Mutating a nanobody against a bacterial redoxin domain protein

The target is a bacterial redoxin domain protein: MPIALLPACNRGAHPAQTGKAAPDFTVSDGTTSIHLANYRGKVVLLNFWASWCAPCLEELPSLLQLHHQMPSVVILGVSIDDDPVAYSSFLVQHHVDFITVRNADESAPKLYHTDMWPETYVIDRKGIIRSKFVGPQDWTSAEMQSFLKSL

The starting nanobody, numbered sequentially along its chain: QVQLVESGGGLAKPGGSLRLSCVATGTIFSIILMGWYRQAPGKDRELVAEINSGGHIFYADSVKGRFTISRDDAKNAVYLQMSDLKSEDTAVYYCNIDDLLDPNDYDDRADYWGQGTRVTVSS

Predicted complex (target, then binder):
């Protein structure tokens, strides 16, 4: 009997589809707390990352430049680092000054079904997922900035 | 004091077409975004299509190639041409606009919603 493996047709299981409301969450590491719904009215970049992730480091300069050049866009980092010292040292060493939280139990990545790093969700002012990016991006490219300004 | 009046909803068969219209009236400064959302019973409201004042368009993946959004700035109107309708398109469709209140502060906008127009797709 052939097994017809339908594509992932469980339509309610993938909250990250474009046009859908971004799943709300609250995560805290004791220093920083993120409640996603509090950022309605702002364009949000929800960036899933880790300090041991070489592609995350690759995109970091342009992500920081975006943070400084486009303050109407809020960057929310969610790290899966298990080691709080590695996480904190990375933030200091690389001068990370956007909002980021260490989510060691991976509750937010699991809610979003993220399985590659970095992954970034672009969430508009009404809380709608407008795009998902897998892998490092040039956040300062003209195309990217035009897209973000259109939201 | 902005009012959005939607029209064009109704009953369609699978594969059919409908055209939704929305006209904004009242004290309008500068409409920078116009869009269509939908909400099916028991589901969250979702964005279907959006067009900005520069002509940039977003379509949800579920409607790409089937729906077309357009705007008429002289009438303060936005339209959604729906083709190849499917049962999963059944929902209440809401018109939405963002009116920019201060040209020097892109975050200073008023967000208006229509009352909704029902679209039913069934055989």
């Amino acid at each position: 009997m052939p097994i017809a493996l339908l594509p992932a047709c469980n339509r309610g299981a993938h909250p990250a589809q474009t046009g859908k409301a971004a799943p709300d969450f609250t995560v805290s590491d004791g220093t920083t707390s993120i409640h996603l719904a509090n950022y309605r009215g702002k364009v949000v970049l929800l960036n899933f990352w880790a300090s041991w992730c070489a592609p995350c480091l690759e995109e970091l300069p342009s992500l920081l430049q975006l943070h400084h050049q486009m303050p109407s866009v809020v960057i929310l980092g969610v790290s899966i680092d298990d080691d709080p010292v590695a996480y904190s040292s990375f933030l200091v060493q690389h001068h990370v000054d956007f909002i980021t939280v260490r989510n060691a139990d991976e509750s937010a990545p699991k809610l979003y079904h993220t399985d590659m790093w970095p992954e970034t969700y672009v969430i508009d002012r009404k809380g709608i997922i407008r795009s998902k990016f897998v892998g490092p991006q040039d956040w300062t490219s003209a195309e990217m900035q035009s897209f973000l300004k259109s939201l | 004091q902005v009012q959005l009046v939607e029209s064009g909803g109704g009953l369609a068969k699978p594969g059919g077409s409908l055209r939704l219209s929305c006209v904004a009236t009242g004290t309008i400064f500068s409409i920078i975004l116009m869009g269509w959302y939908r909400q099916a019973p028991g589901k969250d409201r979702e964005l279907v299509a959006e067009i900005n004042s520069g002509g940039h368009i977003f379509y949800a993946d579920s409607v790409k190639g089937r729906f077309t959004i357009s705007r008429d700035d002289a009438k303060n109107a936005v339209y959604l041409q729906m083709s190849d309708l499917k049962s999963e398109d059944t929902a209440v469709y809401y018109c939405n606009i963002d009116d920019l209140l201060d040209p020097n502060d892109y975050d200073d906008r008023a967000d208006y919603w229509g009352q909704g127009t029902r679209v039913t797709v069934s055989s």

Every structure and effect on binding described here comes from computation, not experiment.

The first candidate, F58Y+N96Y+D107E, has far lower predicted affinity than the starting design, our baseline. Originally, the nanobody's Phe58 in CDR2 rests against the target's Thr18, Gly19 and Arg130. In CDR3, Asn96 hydrogen bonds to target Lys126, and Asp107 forms salt bridges with target Lys42 and Arg125. The mutant has no reliable pose, so its contacts are unknown.

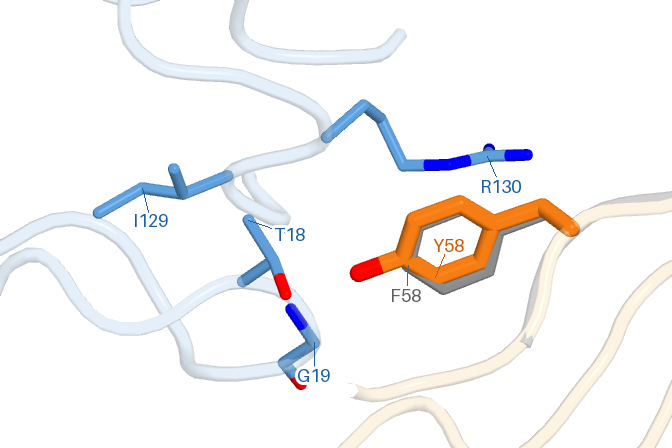
F58Y overlaid on the baseline pose near Thr18, Gly19, Ile129 and Arg130, with the old side chain gray, the new one orange and target residues blue. Each close-up shows one of several predicted models, with close polar atoms joined by dashes; only those that persist from model to model count as bonds in the text.

With Y106R+D107N+R109F, all in CDR3, computed binding goes down. Tyr106 only grazes the target's Arg125, Lys149 and Leu151, while Arg109 lies against Arg125 despite their like charges. The new placement is uncertain, but adding a positive charge and removing a negative one probably suits this basic patch poorly.

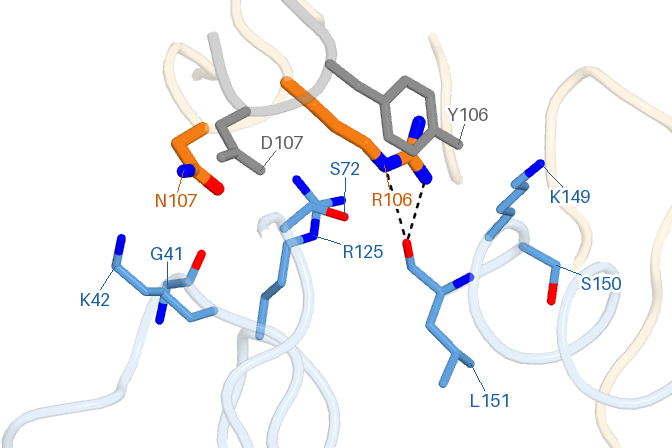
Y106R and D107N, with target residues including Lys42, Arg125 and Leu151.

D107E alone ranks far lower and yields no dependable pose. Glutamate keeps the charge and adds just one methylene, which suggests that bridging the target's Lys42 and Arg125 depends on aspartate's shorter reach. This mutation could be enough to explain the first candidate's drop.

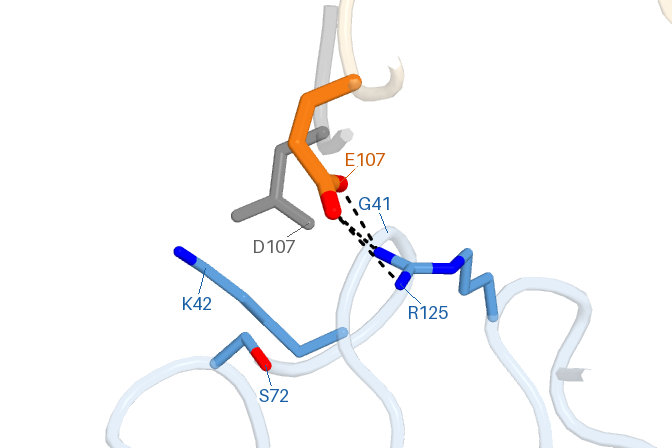
D107E beside target Gly41, Lys42, Ser72 and Arg125.

L33E+F58L+Y106F is predicted to be strongly deleterious. Leu33 in CDR1 merely brushes target Ser150, and Tyr106 is also peripheral, whereas Phe58 packs closely. Losing that aromatic ring may matter, but with no trustworthy pose the mutations cannot be separated.

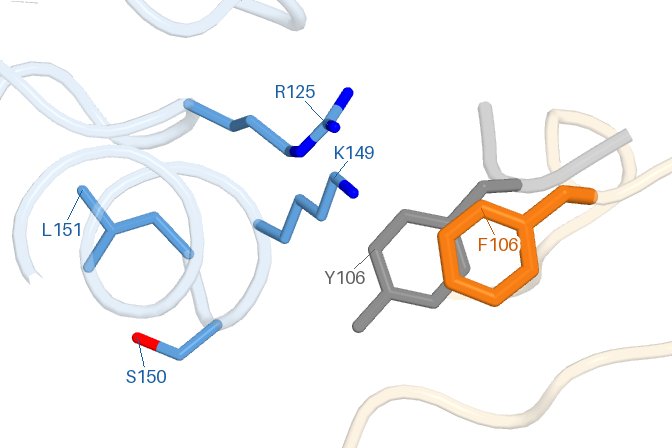
Y106F overlaid on the baseline pose near target Arg125, Lys149, Ser150 and Leu151.

Predicted affinity decreases with Y106P+R109Y. Proline constrains the CDR3 backbone, and tyrosine replaces the arginine lying against target Arg125. Removing a like-charge pair sounds attractive, yet the resulting complex is uncertain, and either mutation could be responsible.

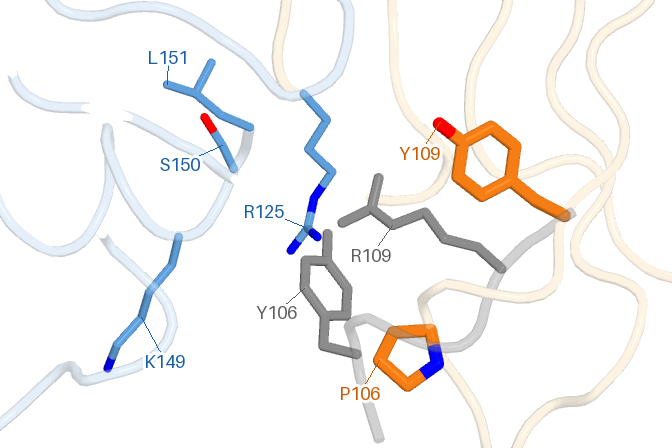
R109Y and Y106P near target Arg125, Lys149, Ser150 and Leu151.

For F58D+N96W+D107Q, computed binding falls sharply and no clear pose emerges. The nanobody gives up its ring beside target Gly19, swaps a small partner of Lys126 for a bulky one, and loses the charge facing Lys42 and Arg125. Each is a plausible cost.

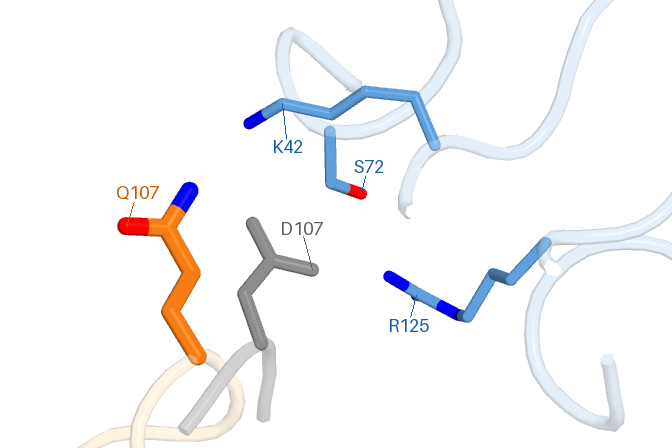
D107Q overlaid on the baseline pose beside target Lys42, Ser72 and Arg125.

F58H+D98H also ranks far lower, without a settled pose. Asp98 in CDR3 forms a salt bridge with target Lys126, which a mostly neutral histidine is unlikely to replace. At position 58, histidine offers a smaller, more polar ring for packing.

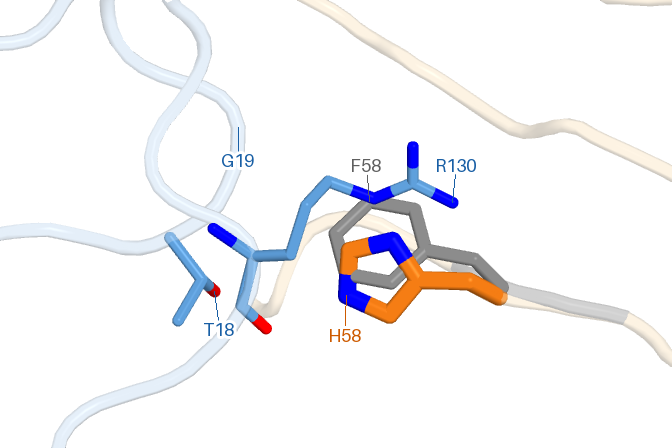
F58H overlaid on the baseline pose near target Thr18, Gly19 and Arg130.

H56A raises predicted affinity and becomes the baseline. His56 in CDR2 makes only glancing contact with target Ser146, and alanine has no persistent contact at all. The contacts do not explain the gain, though the histidine appears dispensable.

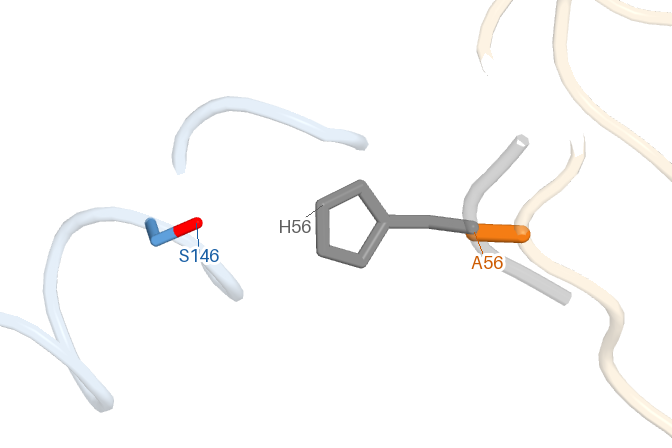
H56A near target Ser146.

On this background, D98R+D111H is predicted to be highly deleterious. Both CDR3 aspartates form salt bridges with target Lys126. The pose becomes unreliable, plausibly because the lysine loses both acidic partners and faces a positive arginine instead.

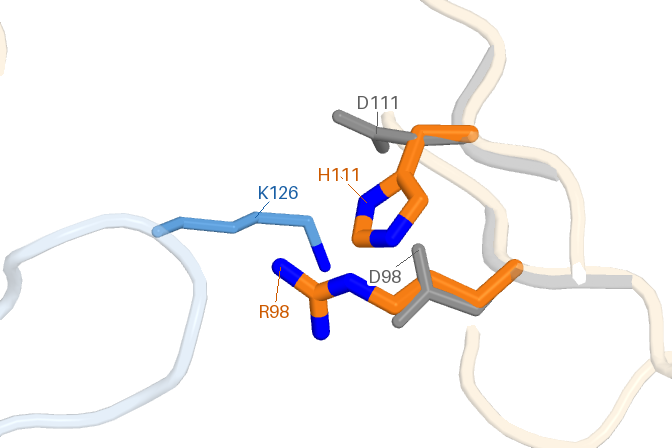
D98R and D111H overlaid on the baseline pose around target Lys126.

With R109I, predicted affinity is much lower and the binding geometry is unresolved. In the baseline, Arg109 lies along target Arg125 and hydrogen bonds to the backbone of Leu151, the target's last residue. Isoleucine is shorter and its side chain cannot donate that bond. Arginine's contacts seem to outweigh the repulsion, consistent with the earlier candidates carrying phenylalanine or tyrosine here.

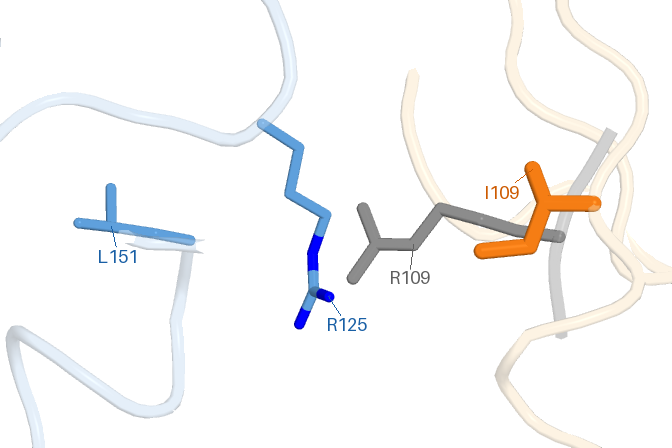
R109I beside target Arg125 and Leu151.

N96K sends computed binding far down. Asn96 both hydrogen bonds to and nestles against target Lys126. The mutant cannot be placed with confidence, but a longer, positive side chain would probably crowd and repel that lysine.

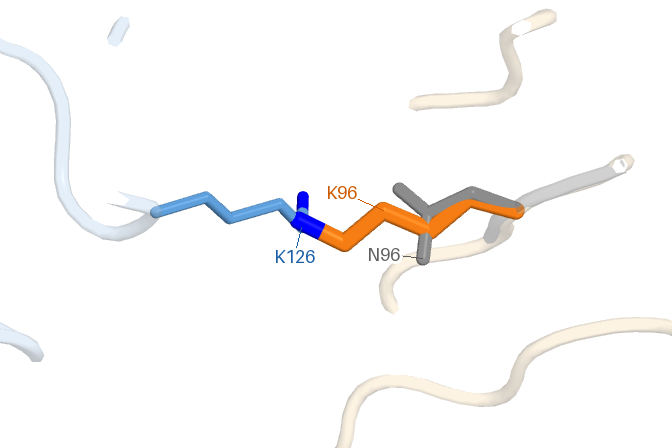
N96K overlaid on the baseline pose beside target Lys126.

Next, S30G+F58W+Y106P increases predicted affinity, and all three mutations carry forward. Position 30 in CDR1 makes no lasting contact before or after. In the H56A baseline, Phe58 packs against target Thr18 and Gly19, and the larger Trp58 reaches Arg130 as well. Pro106 just skims target Ser72 and Arg125. Elsewhere, the nanobody's Asp107 gains packing against target Lys42, while its Glu46 loses packing against Lys20.

The broader ring is an appealing explanation, although no candidate isolates it. Proline is tolerated here, which points toward R109Y as the problem in their earlier pairing.

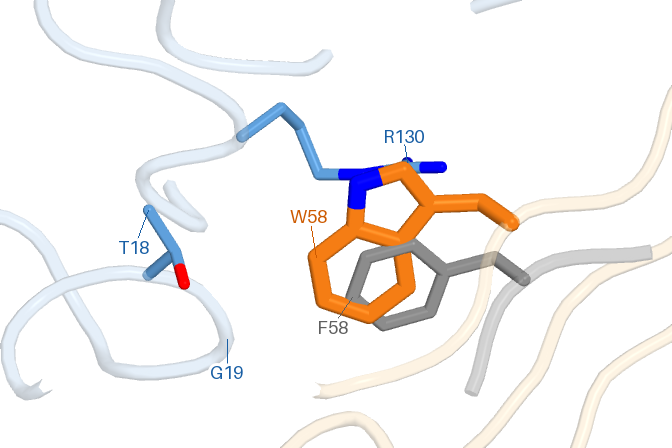
F58W against target Thr18, Gly19 and Arg130.

N52F+N96I+D98G ranks far below this new baseline and gives no credible pose. Asn52 in CDR2 has only a light contact with target Ser150, and phenylalanine adds bulk there. The other two mutations remove a hydrogen bond and a salt bridge to target Lys126, perhaps the greater cost.

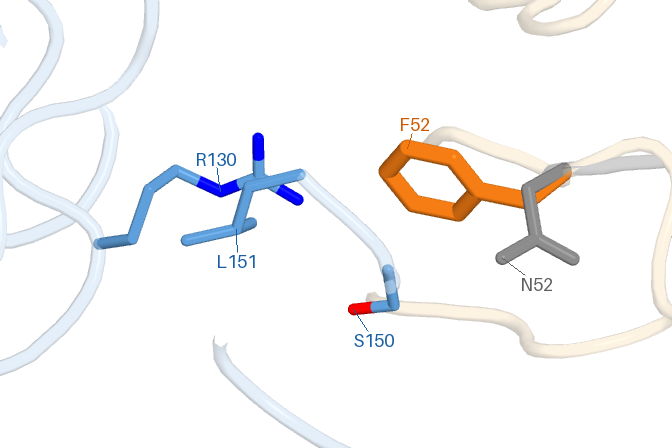
N52F overlaid on the baseline pose near target Arg130, Ser150 and Leu151.

Computed binding goes up with E50D+D111S, which joins the baseline. Glu50 in CDR2 pairs with target Arg130 but also sits close to the target's negative Asp124. The shorter Asp50 keeps the salt bridge without that close approach. The nanobody's Asn52 and Trp58 also gain hydrogen bonds to the backbones of target Ser150 and Arg130, respectively.

Ser111 gives up the salt bridge to target Lys126 and hardly meets it, so that bridge appears expendable while Asn96 and Asp98 remain. Relieved repulsion may explain the gain, but the pair is only tested together.

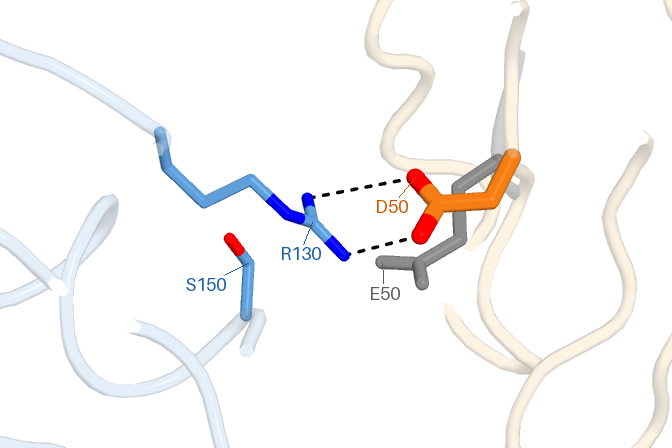
E50D near target Arg130 and Ser150.

L33K+N52T is predicted to be roughly neutral and is not kept. Leu33 now only brushes target Lys126. Lys33 hydrogen bonds to the backbone of target Ser150 and packs against Leu151, but brings its positive charge near Arg130. Thr52 trades asparagine's hydrogen bond to Ser150 for packing. The gains and costs may cancel.

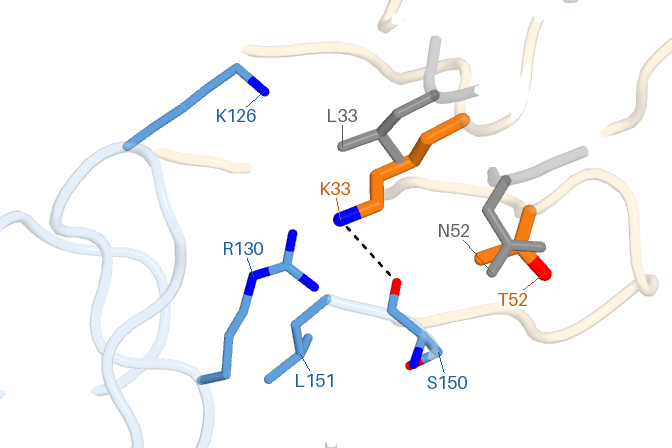
L33K and N52T among target Lys126, Arg130, Ser150 and Leu151.

The best design is S30G+E50D+H56A+F58W+Y106P+D111S, with a confidently modelled interface and much higher predicted affinity than the start: QVQLVESGGGLAKPGGSLRLSCVATGTIFGIILMGWYRQAPGKDRELVADINSGGAIWYADSVKGRFTISRDDAKNAVYLQMSDLKSEDTAVYYCNIDDLLDPNDPDDRASYWGQGTRVTVSS

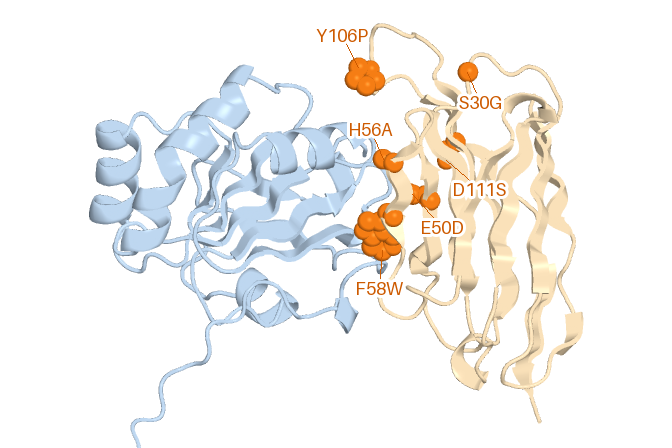
The final complex, with the target pale blue, the nanobody pale orange and mutated side chains as orange spheres.

Against this basic surface, the predictions favor short, well-placed acids on the nanobody: Asp107 for target Lys42 and Arg125, Asp98 for Lys126, and Asp50 for Arg130. They also favor a small neutral partner for Lys126 at position 96, a broad tryptophan at 58 over Thr18, Gly19 and Arg130, and Asn52 and Arg109 bonding to the target's C-terminal backbone.

The nanobody's framework, never mutated here, supplies further packing: Tyr37 on target Ile128, Asp61 on Pro15, Trp113 on Lys126, and Leu47 on Gly19, Ile128 and Arg130, with a backbone hydrogen bond to Gly19. Nanobody positions 30, 56, 106 and 111 accept smaller residues. The predictions argue against lengthening or neutralizing Asp107, putting positive or bulky residues opposite target Lys126, and replacing Arg109 with a hydrophobic residue just because it neighbors another arginine.